Interviewer: What surface of the target does this nanobody cover?

Designer: A patch of helix, strand and loop on a putative bacterial pterin-4-alpha-carbinolamine dehydratase, with both hydrophobic and charged side chains. All the structures and binding effects we discuss are computed, not measured.

Interviewer: The target sequence is: MEKLRKEEAQDLIKRLKNWKLQDEQISAQWQFTDFTEAMVFINKVAILAERHGHHPEIFNVYNRVRLTLTTHDAGGLTQKDFDLAMAIDELLS

The starting binder is: QLQLVESGGGLVQAGGSMRLSCAASRNVNDFSVGWHRQAPGKQRELVAKIFWDVPMYADSVKGRFTISRDNTKNTVYLQMNSLKVEDTAVYYCAASKPKSPRLYWGQGTQVTVSS

Predicted structure:
Amino acid sequence: MEKLRKEEAQDLIKRLKNWKLQDEQISAQWQFTDFTEAMVFINKVAILAERHGHHPEIFNVYNRVRLTLTTHDAGGLTQKDFDLAMAIDELLS
Amino acid sequence: QLQLVESGGGLVQAGGSMRLSCAASRNVNDFSVGWHRQAPGKQRELVAKIFWDVPMYADSVKGRFTISRDNTKNTVYLQMNSLKVEDTAVYYCAASKPKSPRLYWGQGTQVTVSS
């Protein structure tokens, strides 16, 4: 579990759909029709997170969801952050 | 593009049952797919929808209607039990994806509940 160099993280972010890199974190936002659809998405994310053994910070207000990924034990971004972000992007292809 | 075709409507006695089908021209697993209805002189209203495997219902039909899907057939069903005259309407299948402004509609199927 190795912290990525800035250049490595900047290259990997280009392969993601809706994620922004800032301050040793990557984050993305989605907007759904209502609260129930947002919660369905959050539960799908939870299943992926358990499968990956890696978990995002989840922020939700009504129909809006923001996910933030970082690797605390590494003090920054690792490949685990980007692998999970890519899997999340595929939920809404 | 996505095409939706409803079937199963018709005339039914109050207290009876009917099943509507909405066949999609492609896979809609990540769409919110649902049924709206419009009675004469009224606005179109959501009846039920399903997003992935989670159903949601209008209060007026809870306990009487069941929405389900068969992903092998790209089809969404509305099972309507204990029908009331008030359920008489044209029923439309509708589908949307999150973040998409596009809402896809079927042509509608008439459901008439006689007393």

Numbering runs sequentially along each chain, with no antibody scheme. Each mutant is compared with the template, the best design so far. How does S32N/K99W fare?

Designer: It is less likely to bind, by the model. CDR1 gains an amide and CDR3 trades a charge for a large aromatic ring. Neither the start nor this mutant is placed reliably on the target, so contacts cannot explain the result.

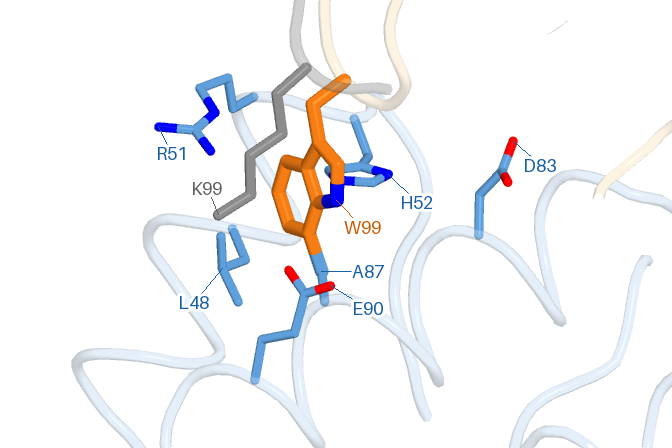
K99W with target R51, H52 and E90, the old binder overlaid on the new pose; old side chains are gray, new ones orange and target residues blue. Dashes in these pictures mark polar contacts in a single prediction; the text counts only contacts that most of the models share.

Interviewer: What about S32K/D53T?

Designer: The model rates this one less likely to bind too. Adding a lysine to CDR1 and removing an acid from CDR2 makes the binder more positive, but its position stays uncertain.

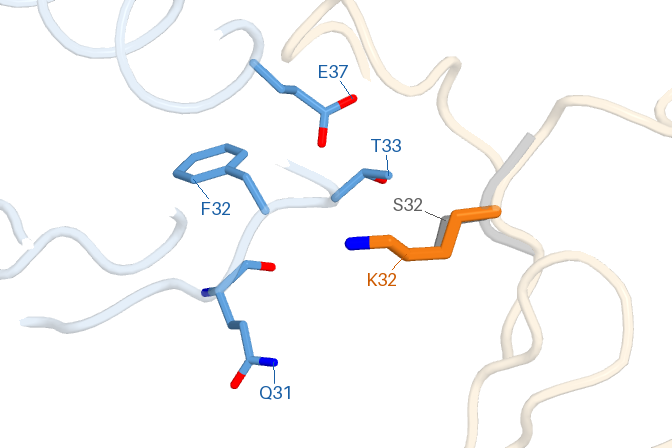
S32K with target Q31, F32, T33 and E37.

Interviewer: And K49R/V54M, both in CDR2?

Designer: Predicted binding becomes less likely. The changes preserve a positive charge and a hydrophobic side chain while enlarging both, and there are no dependable contacts to interpret.

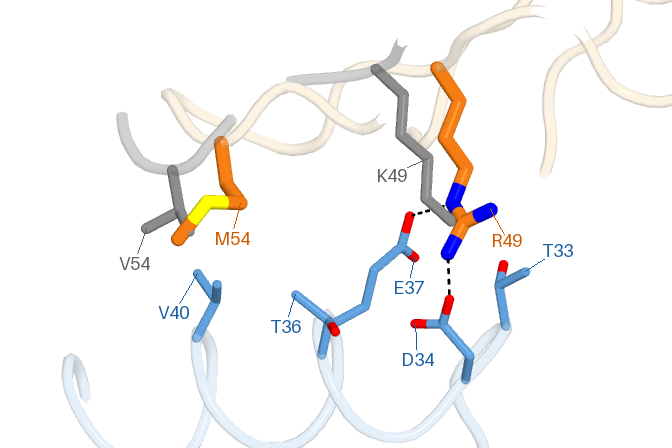
K49R/V54M with target D34, E37 and V40.

Interviewer: What does K99F do alone?

Designer: It lowers the modelled likelihood of binding. An aromatic ring again replaces the CDR3 lysine, and again no trustworthy arrangement emerges.

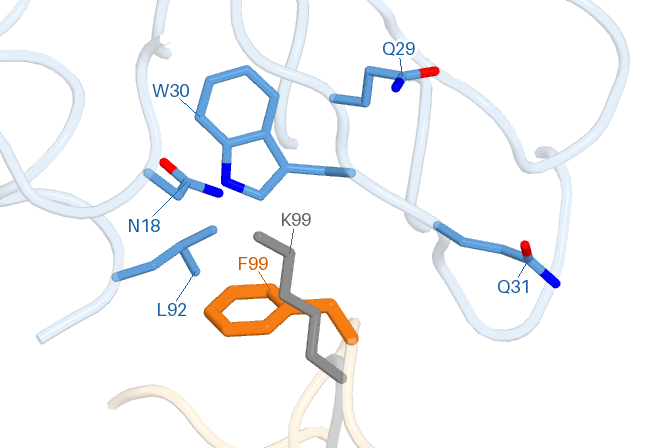
K99F with target W30, Q31 and L92.

Interviewer: How about F51S/D53S?

Designer: Less likely to bind, the model says. Two small hydroxyl side chains replace a ring and an acid in CDR2 without settling where the binder sits. The start remains the template.

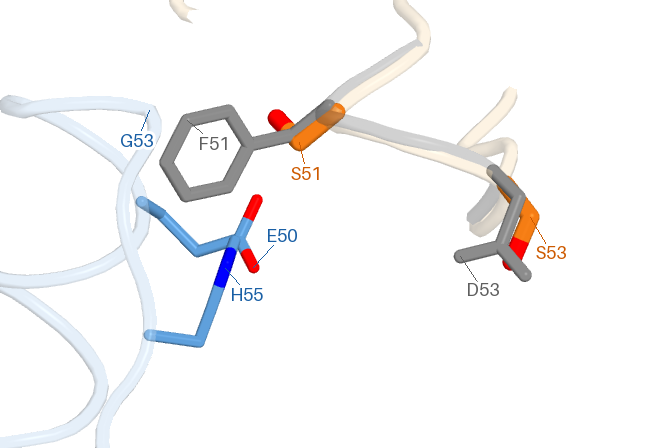
F51S/D53S with target E50, G53 and H55.

Interviewer: And F51V?

Designer: This mutant is far more likely to bind, by the model, and becomes the template. The binder now has a well-defined position, with its V51 against target E37 and V40 on a helix. Phenylalanine may be too bulky there, while valine offers a compact nonpolar surface. Serine is small too, but it is polar and appears only alongside another change.

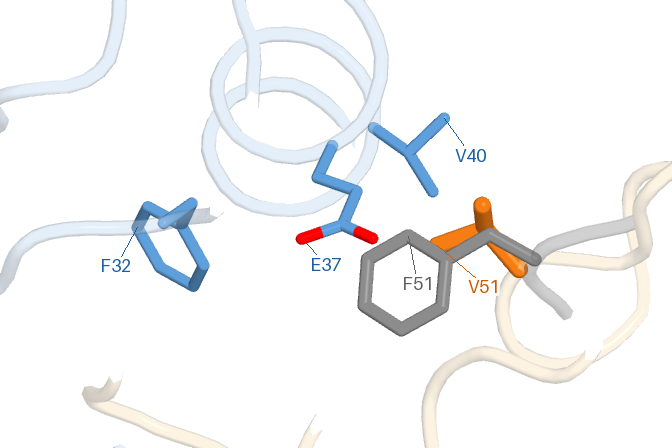
F51V with target F32, E37 and V40.

Interviewer: What happens with D30L/W52L?

Designer: The predicted chance of binding is about the same, so the template stays. In CDR2, W52 lies against target V40, F41, K44, L91 and L92, whereas leucine reaches only L91. In CDR1, position 30 loses its faint touch on target S93.

Other contacts shift and may compensate. Binder N29 and F31 meet target S93 and L92 respectively, and binder K49 forms a salt bridge with target E37, which loses its contacts with binder S32 and S96.

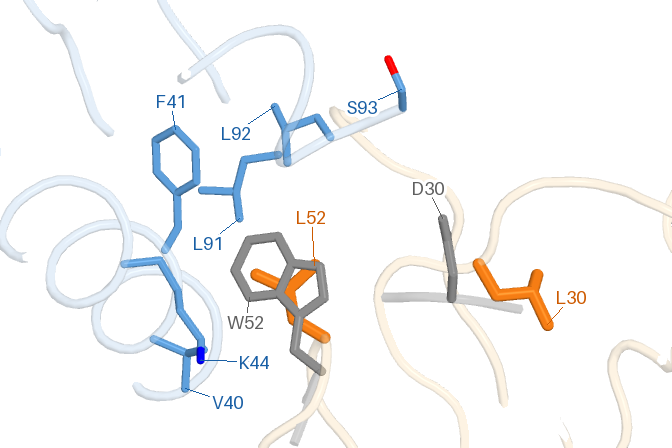
D30L/W52L with target V40, F41, K44, L91, L92 and S93.

Interviewer: Where does M56I/K99G land?

Designer: It is more likely to bind in the model, and both changes carry forward. Isoleucine in CDR2 rests on target T36, as methionine does. In CDR3, lysine's packing against target W30 gives way to a glycine that only grazes target W30, Q31, F32 and L92.

Binder K49 gains a salt bridge to target E37, and binder K97 a hydrogen bond to the target's S93 backbone. Binder F31 loses its packing on target F32 and E37, and binder S32 its packing on that glutamate. Glycine may let the loop settle differently, but neither change is tested alone.

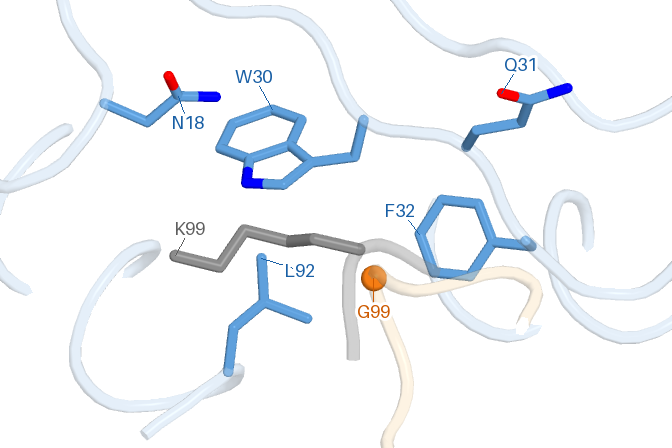
K99G with target W30, Q31, F32 and L92.

Interviewer: What of P98I/P101T, in CDR3?

Designer: The model finds binding more likely, making this the template. Where P98 only brushes target F32 and L92, isoleucine packs against that phenylalanine. T101 keeps proline's contact with target Q31 and also reaches F32. Binder K49 gains a hydrogen bond to target T33, while those from binder S96 to target E37 and binder K97 to target S93 disappear. Better coverage of the aromatic ring plausibly helps, though the credit belongs to the pair.

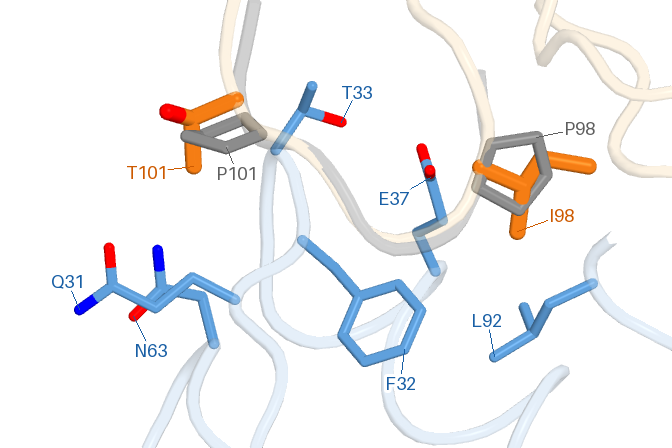
P98I/P101T with target Q31, F32 and L92.

Interviewer: How does V54L/I56R compare?

Designer: It is far less likely to bind, by the model. In the template, V54 sits against target V40, and I56 lightly touches target T36 and V40. The mutant cannot be placed reliably. Extra bulk and charge may suit this part of the helix poorly.

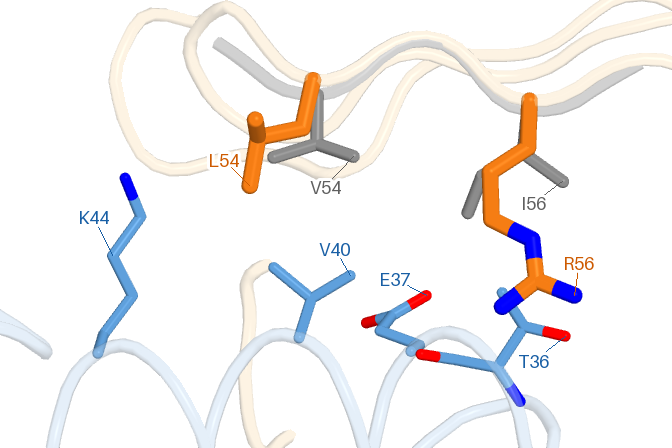
V54L/I56R overlaid on the template's pose, with target T36, E37, V40 and K44.

Interviewer: And S96P/T101N?

Designer: The computed likelihood of binding falls sharply. The template's S96 skims target T33 and its T101 lies against target Q31 and F32, but the mutant's contacts are uncertain. Proline could distort CDR3, or asparagine could pack less well than threonine.

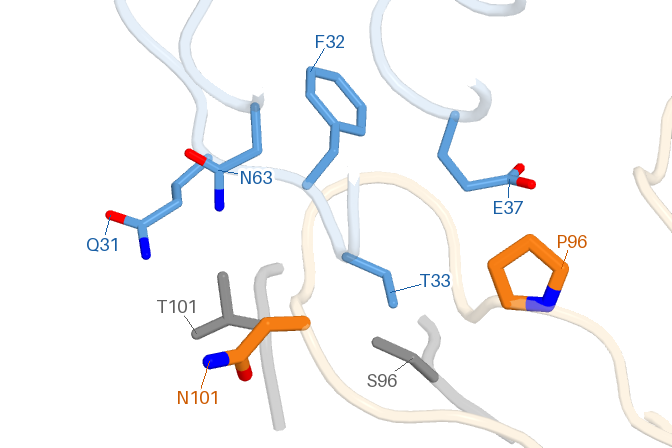
S96P/T101N with target Q31, F32 and T33.

Interviewer: What about V54G/I56L?

Designer: Binding is much less likely in the prediction, with no settled arrangement. Glycine removes the side chain that covers target V40, and leucine reshapes the one beside target T36. Valine may be the size that fits position 54, although both of its replacements come with a change at 56.

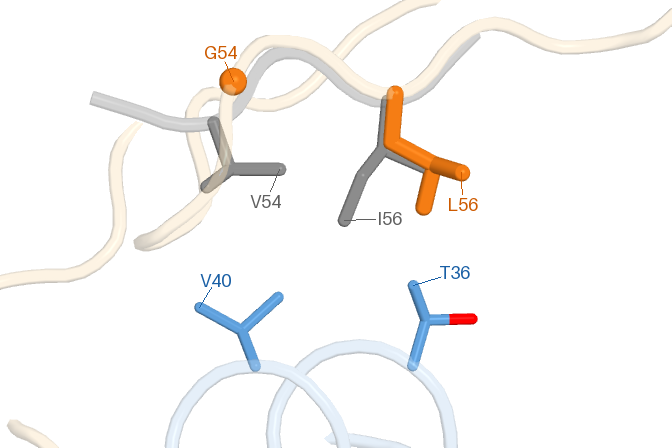
V54G/I56L overlaid on the template's pose, with target T36 and V40.

Interviewer: What does S32K/S100K do?

Designer: By the model, it makes binding far less likely. Binder S32 donates a hydrogen bond to target E37, and binder S100 pairs backbone to backbone with target Q31. The mutant has no dependable placement. Lysine near a glutamate sounds attractive, but position 32 may lack room for it.

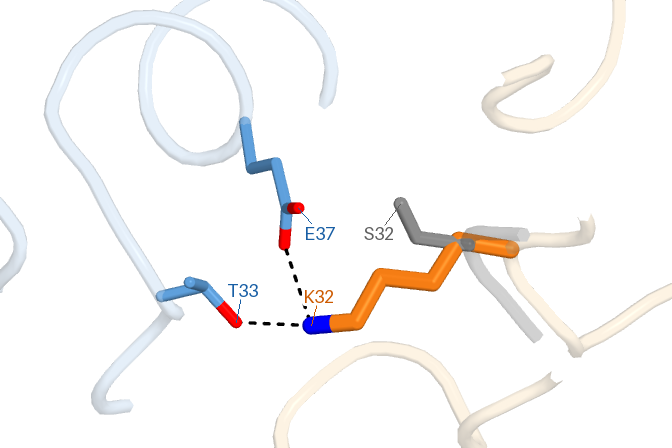
S32K with target T33 and E37.

Interviewer: And W52T/I56N?

Designer: This mutant is also predicted to be far less likely to bind, and its position is unresolved. Threonine probably cannot span the surface that tryptophan covers, from target V40 to L92. Asparagine also puts a polar group where isoleucine grazes target T36 and V40.

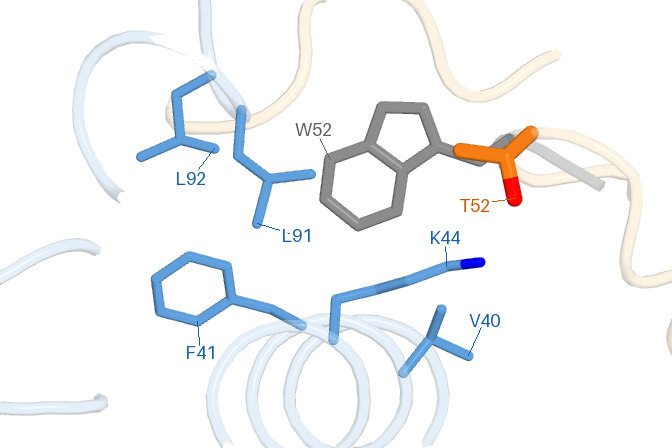
W52T overlaid on the template's pose, with target V40, F41, K44, L91 and L92.

Interviewer: How does W52L behave by itself?

Designer: Far less likely to bind, according to the model. Leucine keeps contact with target V40, F41 and K44, adding a backbone hydrogen bond to K44, but misses L91 and L92. Also lost are binder D53's salt bridge to target K44, binder K49's hydrogen bond to target T33, and binder I98's packing on target F32, though I98 gains target L92. This single change suggests that the broad indole ring anchors this template across the hydrophobic patch.

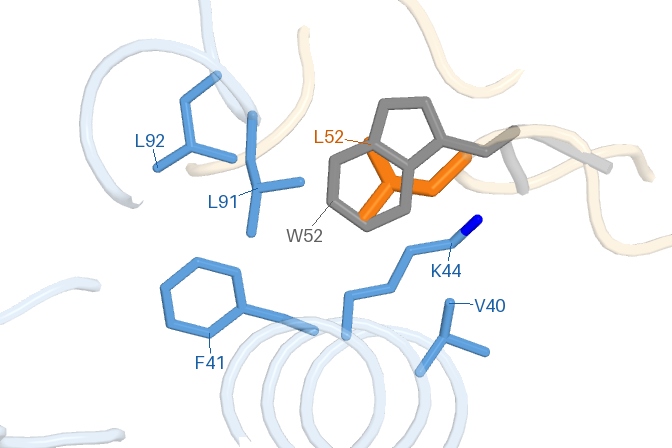
W52L with target V40, F41, K44, L91 and L92.

Interviewer: And D30L/W52L on the current template?

Designer: Here the model makes binding much less likely. Binder L30 keeps aspartate's contact with target S93 and adds target L92, which binder I98 also reaches. But L52 holds only target V40 and K44, with a backbone hydrogen bond to the latter, and the binder's K49 and D53 lose their links to target T33 and K44. The same pair is neutral on an earlier template, so its cost appears to depend on the surrounding loops.

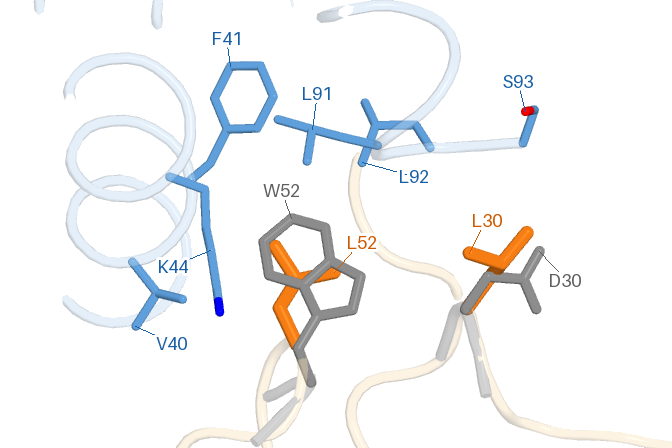
D30L/W52L with target V40, K44, L92 and S93.

Interviewer: What comes of S32P/S100N?

Designer: A large drop in the predicted likelihood of binding. Proline touches target E37 but cannot supply serine's hydrogen bond. N100 only brushes target Q31 and T33, losing the backbone pairing. Binder K49 lets go of target T33, and binder T101 of target F32. New contacts, from binder S96 to target T33 and binder I98 to target L92, apparently do not compensate.

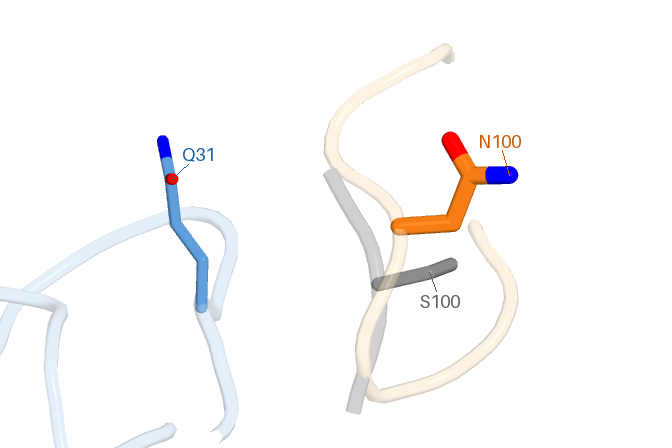
S100N with target Q31.

Interviewer: How about V51T/S100K?

Designer: It comes out less likely to bind in the model. K100 preserves the backbone bond to target Q31. Threonine, shaped like valine but polar, keeps target V40 and loses the packing on E37. That suggests position 51 prefers a nonpolar side chain, though the lysine may share the blame.

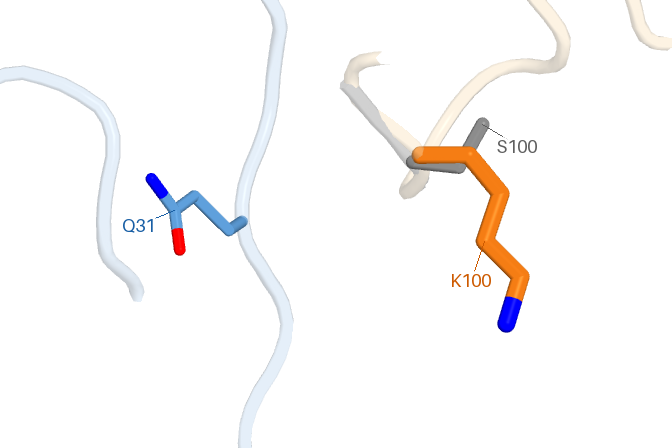
S100K with target Q31.

Interviewer: And S32A/T101P?

Designer: This one is more likely to bind, by the model, and becomes the template. Alanine gives up the hydrogen bond to target E37 and scarcely touches it. The restored proline rests on target Q31 but loses threonine's contact with F32. These contacts do not explain the gain, but they suggest that neither lost interaction is essential.

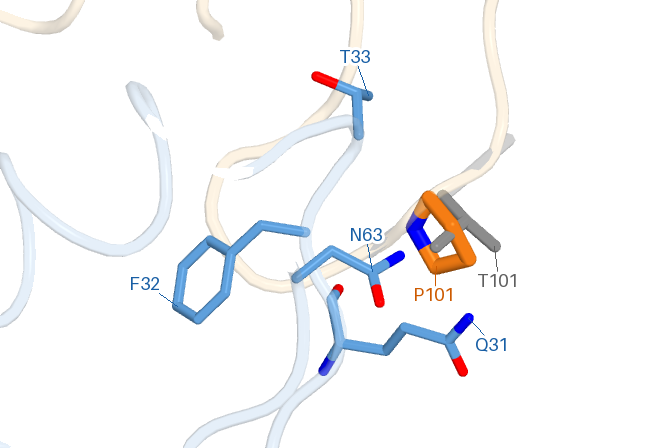
T101P with target Q31, F32, T33 and N63.

Interviewer: Which design ranks highest overall?

Designer: That one, which differs from the start by S32A/F51V/M56I/P98I/K99G. The model places it confidently and rates it far more likely to bind than the start.

Its sequence is: QLQLVESGGGLVQAGGSMRLSCAASRNVNDFAVGWHRQAPGKQRELVAKIVWDVPIYADSVKGRFTISRDNTKNTVYLQMNSLKVEDTAVYYCAASKIGSPRLYWGQGTQVTVSS

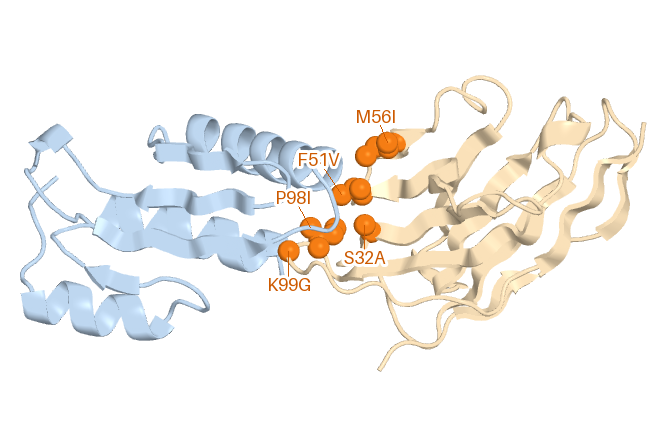
The whole final complex, with the target pale blue, the binder pale orange and side chains that differ from the start as orange spheres.

Interviewer: So what does this target want from a binder?

Designer: The predictions favor a hydrophobic CDR2 over the target's helices: compact valine at 51 against target E37 and V40, tryptophan at 52 spanning target V40, F41, K44, L91 and L92, and medium-sized nonpolar residues at 54 and 56 on target V40 and T36. Complementary charges flank them. Binder K49 pairs with target D34 and E37 and hydrogen-bonds to T33, while binder D53 pairs with target K44.

In CDR3, the favored combination has isoleucine at 98 on target F32, glycine at 99, and a backbone bond from 100 to target Q31, with binder P101 alongside. In CDR1, a small residue such as alanine suits position 32. Many of these preferences rest on paired changes.

The predictions argue against shrinking W52, bulky or polar residues at 51, aromatics at 99, and larger side chains or proline at 32.